Interviewer: The target is a rubredoxin-like domain-containing protein from Lachnospiraceae: MTGNEVLIKTPEEAIETIKSNMPTSGYQMLRESLDMAITALEEIPQYWAIGTVEECREAAENQIPKTPDYEGDGYADGHMVYDTWICPNCGEYYEVDHDDYRYCPNCGQALDHVI

The starting binder is an antibody Fv: VH: QVQLTESGPGLVAPSQSLSITCTVSGFSLTRLSVHWVRQPPGKGLEWLVVITRKGSEYYNSALKSRLSISKDNSKSQVFLKMNSLQTDDTAMYYCARSKTMSYWGQGTTLTVSS VL: DIELTQSPATLSVTPGDSVSLSCRASQSVDIFLHWYQQKSHESPRLLIKYAKVLESGIPSRFSGSGSGTDFTLSINSVETEDFGMYFCQQNYNEPPTFGGGTKLEIK

Folding the sequences together gives this model.
């Protein structure tokens, strides 16, 4: 790029620039602010390796258990039959007592089975 | 997105028949049941009938002689027929999905009047 | 048929009050009791499934309790949008049945 324009493209380049221009004495509030910025820039690549903000939010939301809907065909001795459970997040269908997943295999939603 | 929509005739004379259709989207009629429920003006909810995913039919015993239900899985439609209408059949008619009735249509009004 | 008896028939409250609505079944329905809200000129909306499980998108001021024959819907700090009809429904026994409803109205 050019000499006086915005040339910083990576956290590592930003850290280097901050460190090269850090006051050696005085300016306590500025130095503390720049230390916070360096710490944030050092951490960012670790978060990027995990996922985007959207990906991380979705994964965290999926860890909160939800109760499935339950369905079945007909009645047995006057009681409704429940043989299917439905993921409350993605709507995928599963068989009660065969597909007892703690997490939906289709979307990753954590499940709190009540039946 | 799950959606149910009722469509029916609105106004019908006594002794005639009601035919109403529930059109569904966002789920398959081969996987989930659909119920019909009615509500007379200013009154509570009365369950009428269910058609199950496999096509079994279970009717409100008080109305069974006048009701029939069917569906077309490929068109995502459920059909309700009620014969021998009287003025006290005047109500809002809803379709609802599954045993928990987690999704309802907006309803269709039937008025039975001479 | 299982009869569901809701009480009171009408409940007059001021916004901010906390209230409890009762639903009693003529015989055990285990946990298979569900609660619906119906505002004027609208379709019913599922609030609580399986006695106490809050449906997705329903405010946390709503809660359900009970099993067997005695069930309660609670609203902590009623808001103006909460006024309307409330119904319970059982789907344990054929046929599914509804309670007669409780009207929640502004005092």
């Amino acid at each position: 790029m050019t000499g006086n324009e915005v040339l910083i493209k990576t956290p590592e380049e930003a850290i280097e620039t901050i460190k090269s221009n850090m006051p050696t004495s005085g300016y306590q509030m500025l130095r503390e602010s720049l230390d916070m910025a360096i710490t944030a820039l050092e951490e960012i690549p670790q978060y990027w390796a995990i996922g985007t903000v959207e990906e991380c939010r979705e994964a965290a939301e999926n860890q909160i258990p939800k109760t499935p809907d339950y369905e079945g065909d007909g009645y047995a001795d006057g009681h409704m039959v429940y043989d299917t459970w439905i993921c409350p997040n993605c709507g995928e269908y599963y068989e009660v007592d065969h597909d007892d997943y703690r997490y939906c295999p289709n979307c990753g939603q954590a499940l709190d089975h009540v039946i | 997105q799950v959606q149910l929509t009722e469509s029916g005739p609105g106004l019908v004379a006594p002794s005639q028949s009601l035919s109403i259709t529930c059109t569904v989207s966002g789920f398959s009629l081969t996987r989930l049941s659909v119920h019909w429920v009615r509500q007379p003006p200013g009154k509570g909810l009365e369950w009428l009938v269910v058609i199950t995913r496999k096509g079994s039919e279970y009717y409100n015993s008080a109305l069974k002689s006048r009701l029939s239900i069917s569906k077309d899985n490929s068109k995502s439609q459920v059909f309700l027929k009620m014969n021998s209408l009287q003025t006290d059949d005047t109500a809002m008619y809803y379709c609802a999905r599954s045993k928990t009735m987690s999704y309802w249509g907006q309803g269709t009004t039937l008025t039975v009047s001479s | 048929d299982i009869e569901l008896t809701q009480s009171p028939a009408t409940l007059s409250v001021t916004p901010g009050d906390s209230v409890s609505l009762s639903c009693r079944a003529s015989q055990s329905v285990d946990i298979f009791l569900h609660w619906y809200q119906q505002k004027s000129h609208e379709s019913p909306r599922l609030l609580i499934k399986y006695a106490k499980v809050l449906e997705s998108g329903i405010p946390s001021r709503f809660s359900g309790s009970g099993s067997g024959t005695d069930f309660t819907l609670s609203i902590n700090s009623v808001e103006t949008e909460d006024f309307g009809m409330y119904f319970c429904q059982q789907n344990y026994n054929e046929p599914p049945t509804f309670g007669g409803g409780t009207k929640l109205e502004i005092k």

What is the site like?

Designer: It spans strands and loops, mixing acidic Asp69, Glu71 and Asp73 with Tyr75, Met80, Tyr82 and Tyr93. Numbering is sequential along each chain. I label binder residues heavy or light; the rest are the target's. All structures and binding effects here are computed and would need experimental confirmation.

Interviewer: Do light Asn91Val and Pro96Glu bring stronger predicted binding than the start?

Designer: Yes, and this becomes the best design so far. Light Val91 keeps the backbone hydrogen bond to Tyr82, while light Glu96 takes over the packing against Met80. Neither edit can be credited alone.

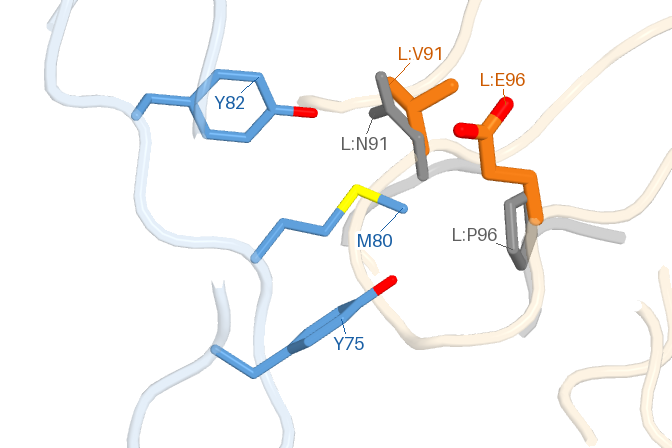
Light Asn91Val and Pro96Glu near Tyr75, Met80 and Tyr82, with old side chains gray, new ones orange and target residues blue. The close-ups each come from a single predicted structure, whose polar contacts are dashed; the text follows the consensus of the predictions, so the two can differ.

Interviewer: Do heavy Arg53Thr and light Lys49Leu weaken or strengthen the modelled association?

Designer: They weaken it greatly, leaving no reliable pose. Heavy Arg53 forms a salt bridge with Asp83, and light Lys49 with Asp69, so removing these positive charges probably costs attraction to the acidic site.

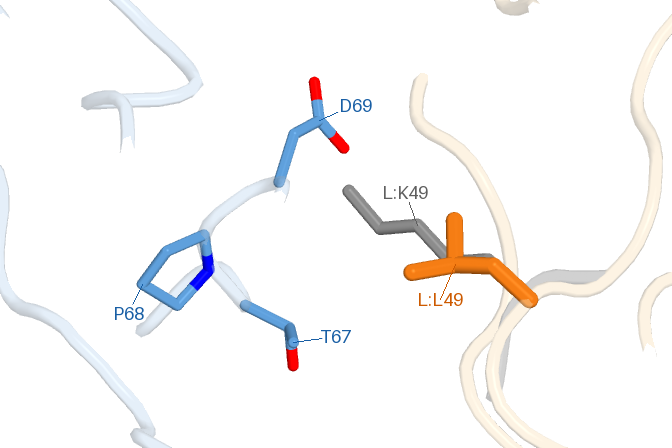
Light Lys49Leu, overlaid on the earlier pose, near Thr67 and Asp69.

Interviewer: Are heavy Tyr58Pro and light Phe32Leu expected to enhance or reduce affinity?

Designer: Neither, so they aren't kept. The smaller side chains give up Ile115 and most contact with Tyr75, though a new hydrogen bond from light Glu94 to Tyr75 may compensate.

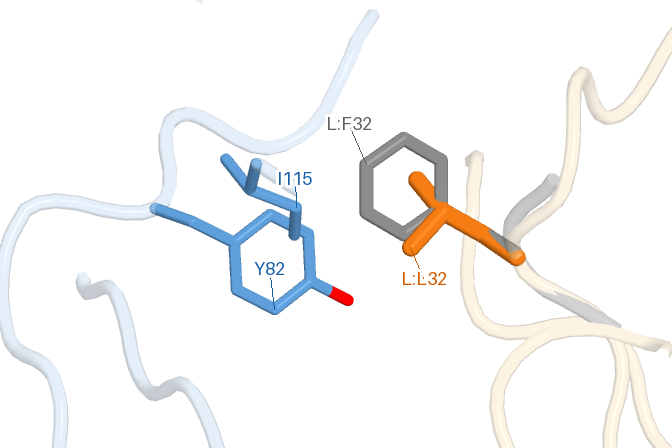
Light Phe32Leu beside Tyr82 and Ile115.

Interviewer: Do heavy Arg31Tyr and light Phe32Ser improve on the best design so far?

Designer: No, predicted binding weakens sharply, and the binder's placement is uncertain. The edits remove a salt bridge to Glu92 and the ring resting against Tyr82 and Ile115. Either loss could matter.

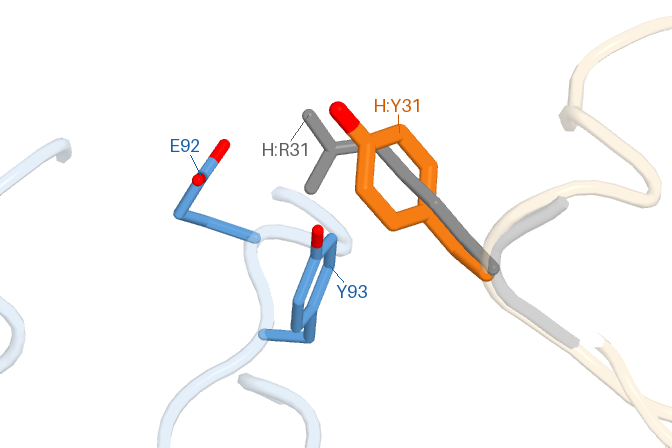
Heavy Arg31Tyr, overlaid on the earlier pose, near Glu92 and Tyr93.

Interviewer: Does heavy Ser33Lys weaken or strengthen the association?

Designer: It is predicted to weaken it greatly, with no dependable pose. Heavy Ser33 hydrogen-bonds to Glu71. Lysine offers a complementary charge, but may be too long for the space.

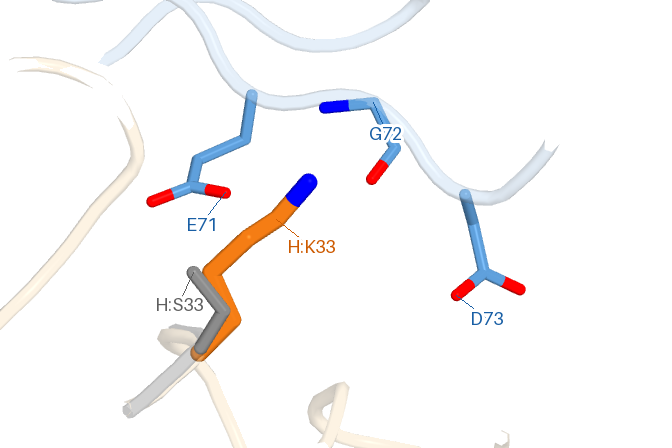
Heavy Ser33Lys, overlaid on the earlier pose, near Glu71 and Asp73.

Interviewer: Is heavy Thr52Ser expected to raise or lower affinity?

Designer: Neither, so threonine stays. Both residues lie against Asp73 and hydrogen-bond to it, suggesting that threonine's extra methyl group adds little.

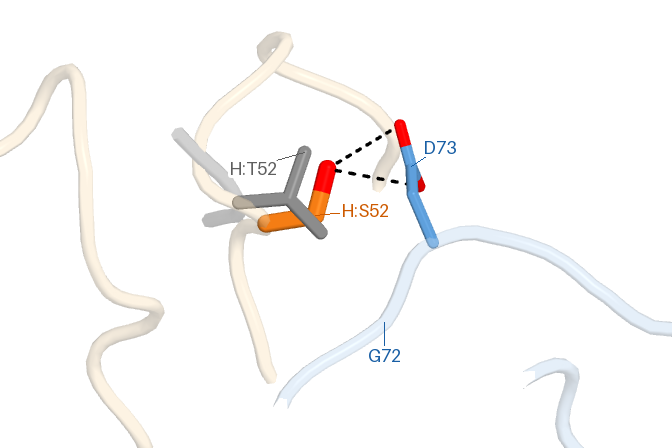
Heavy Thr52Ser beside Gly72 and Asp73.

Interviewer: Do heavy Leu32Lys and Tyr58Phe bring stronger binding?

Designer: No, predicted binding is far weaker, and no trustworthy pose emerges. Heavy Leu32 nestles against Glu71 and Ile86, where a partly buried charge may be costly. The other edit preserves the ring that meets Tyr75, so it seems the lesser suspect.

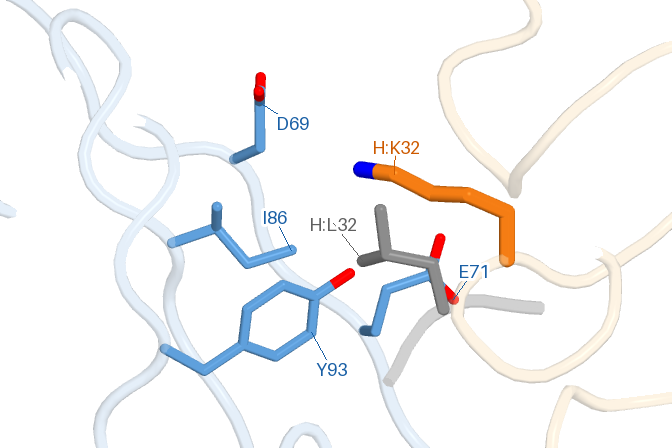
Heavy Leu32Lys near Glu71, Ile86 and Tyr93.

Interviewer: Do heavy Ser33Ile and Ser98Asn weaken or strengthen the modelled association?

Designer: They strengthen it, and both carry forward. Heavy Ile33 trades the hydrogen bond to Glu71 for packing, while heavy Asn98 only grazes that residue. Elsewhere, heavy Thr100 gains a hydrogen bond to Asp69, but heavy Arg53 loses its Asp83 salt bridge. No single cause stands out.

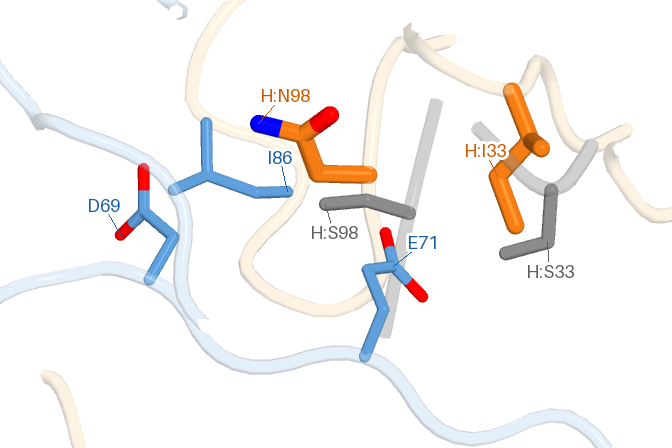
Heavy Ser33Ile and Ser98Asn near Asp69, Glu71 and Ile86.

Interviewer: Are heavy Arg31His and Leu32Phe expected to enhance or reduce affinity?

Designer: To reduce it. The phenylalanine keeps Ile86 and adds packing against Tyr93, but the mostly neutral histidine drops the salt bridge to Glu92, which may contribute to the decline.

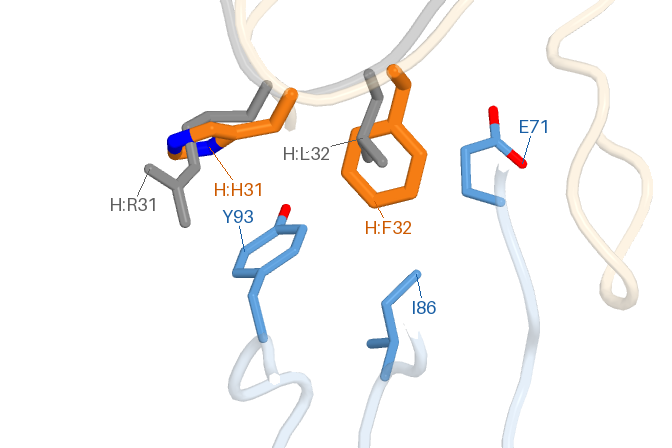
Heavy Arg31His and Leu32Phe near Ile86 and Tyr93, with the old binder overlaid on the new pose.

Interviewer: Do heavy Thr100Pro and light Lys49Asp bring stronger binding than the best design so far?

Designer: No, predicted binding falls steeply. Proline cannot donate threonine's hydrogen bond to Asp69, and light Asp49 replaces a salt bridge to that same residue with a like charge. Repulsion plausibly compounds the lost bonds.

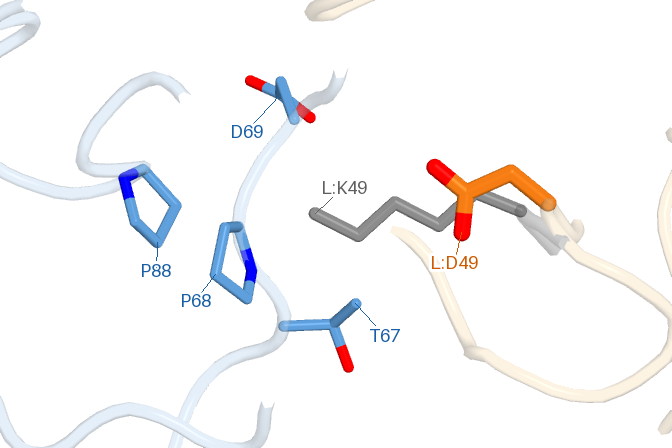
Light Lys49Asp near Thr67, Pro68 and Asp69.

Interviewer: Do heavy Arg53Ile and Tyr58His loosen or tighten the modelled association?

Designer: They loosen it greatly. Before the edits, heavy Arg53 rests on Tyr93, while heavy Tyr58 meets Tyr75 and hydrogen-bonds to the Asp73 backbone. The new pose is too uncertain to show what survives.

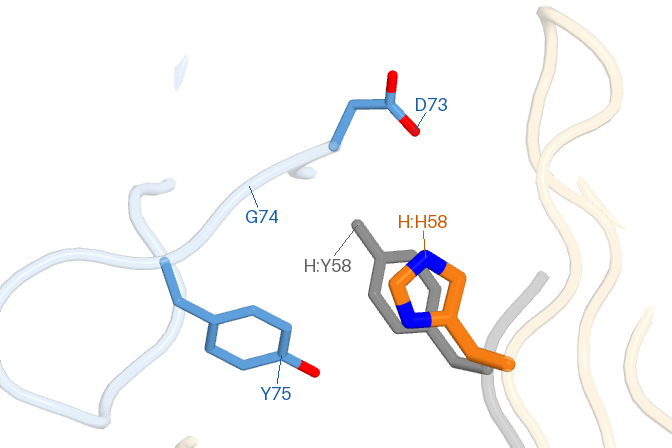
Heavy Tyr58His, overlaid on the earlier pose, near Asp73 and Tyr75.

Interviewer: Are heavy Thr100His and light Asn93Gln expected to raise or lower affinity?

Designer: To lower it. Histidine preserves the Asp69 contacts, but the longer glutamine loses a hydrogen bond to the Gly78 backbone. Light Lys49 also lets go of Thr67, so the cost may be spread out.

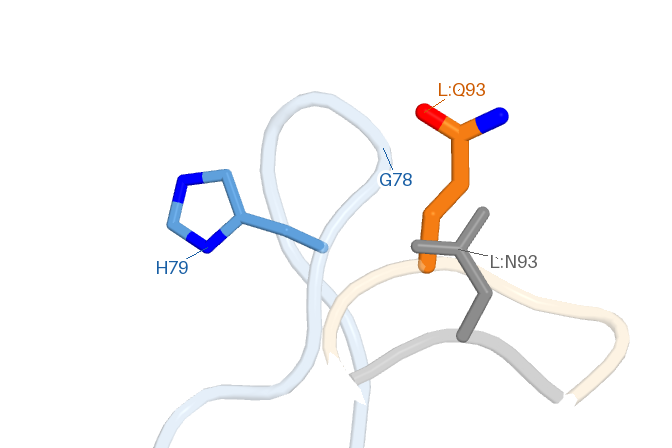
Light Asn93Gln beside Gly78 and His79.

Interviewer: Does heavy Arg53Ile alone bring stronger binding?

Designer: No, predicted binding is far weaker, without a credible pose. This edit could therefore account for the earlier result with heavy Tyr58His. Losing the Tyr93 contact hardly explains so much; arginine's charge near the acidic site may matter more.

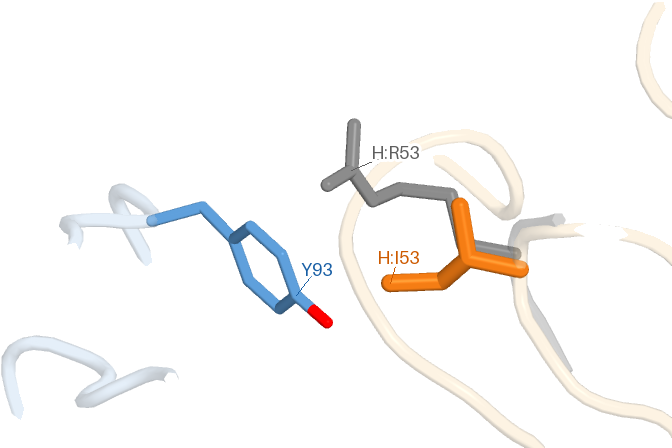
Heavy Arg53Ile, overlaid on the earlier pose, near Tyr93.

Interviewer: Does heavy Lys99Phe weaken or strengthen the modelled association?

Designer: It strengthens it, making this the best design so far. A backbone hydrogen bond to Glu71 goes, but the ring keeps the packing against Glu71, Met80 and Tyr82 and adds Gly72. Methionine and tyrosine probably suit an aromatic neighbour better than a flexible, charged one.

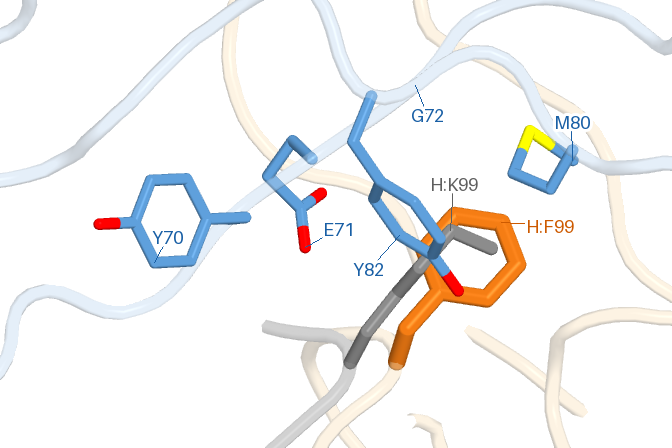
Heavy Lys99Phe among Glu71, Gly72, Met80 and Tyr82.

Interviewer: Are heavy Tyr58Phe and light Phe32Trp expected to enhance or reduce affinity?

Designer: Neither, so they aren't kept. Both rings retain the old packing, with phenylalanine adding Asp73 and tryptophan adding Tyr70. More contact need not mean stronger predicted binding.

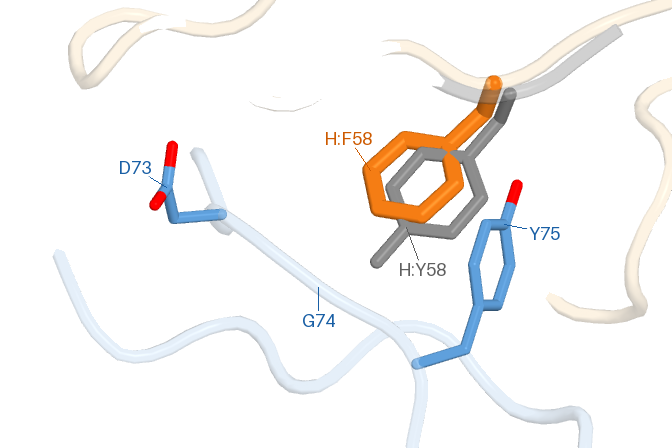
Heavy Tyr58Phe beside Asp73, Gly74 and Tyr75.

Interviewer: Do heavy Thr52Ser and light Tyr92Glu bring stronger binding?

Designer: No, predicted binding weakens greatly. The serine keeps its Asp73 contacts and makes little difference in an earlier design, which points to light Glu92. It retains hydrogen bonds to His79 and Met80, but loses the ring's packing against His79 and brings negative charge to an acidic target.

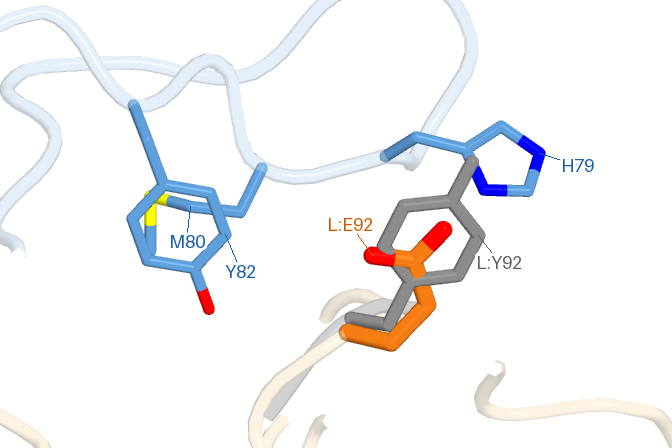
Light Tyr92Glu near His79, Met80 and Tyr82.

Interviewer: Which design is best overall?

Designer: The one with heavy Ser33Ile, Ser98Asn and Lys99Phe, plus light Asn91Val and Pro96Glu: VH: QVQLTESGPGLVAPSQSLSITCTVSGFSLTRLIVHWVRQPPGKGLEWLVVITRKGSEYYNSALKSRLSISKDNSKSQVFLKMNSLQTDDTAMYYCARNFTMSYWGQGTTLTVSS VL: DIELTQSPATLSVTPGDSVSLSCRASQSVDIFLHWYQQKSHESPRLLIKYAKVLESGIPSRFSGSGSGTDFTLSINSVETEDFGMYFCQQVYNEPETFGGGTKLEIK

It is predicted to bind far better than the start, with moderate confidence in its interface.

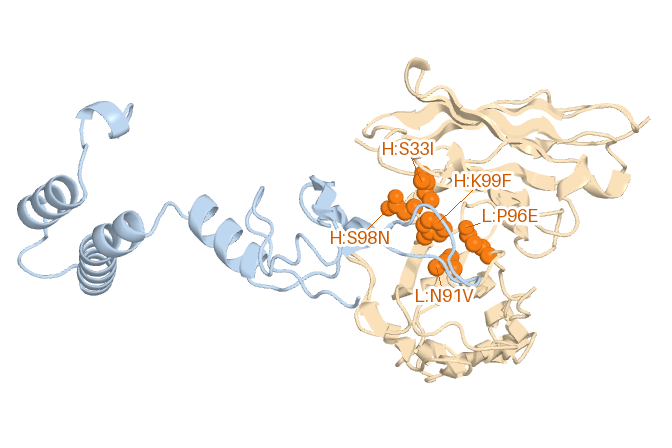
The final complex, with the target pale blue, the binder pale orange and changed side chains as orange spheres.

Interviewer: What does this target want from a binder?

Designer: The predictions favor phenylalanine at heavy 99, against Met80 and Tyr82, and arginine at heavy 53, near Asp73 and Asp83. Single edits support both, and show that either threonine or serine serves at heavy 52.

Paired edits suggest keeping lysine at light 49 for Asp69, tyrosine at light 92 for His79, and arginine at heavy 31 near Glu92 and Tyr93. They also favor aliphatic side chains at heavy 32 and 33 alongside heavy Asn98, a hydrophobic one at light 32, and light Val91 together with light Glu96.

The predictions argue against acidic residues at light 49 or 92, but also against lysine at heavy 32 or 33. Even on this acidic surface, positive charge appears useful only where it fits.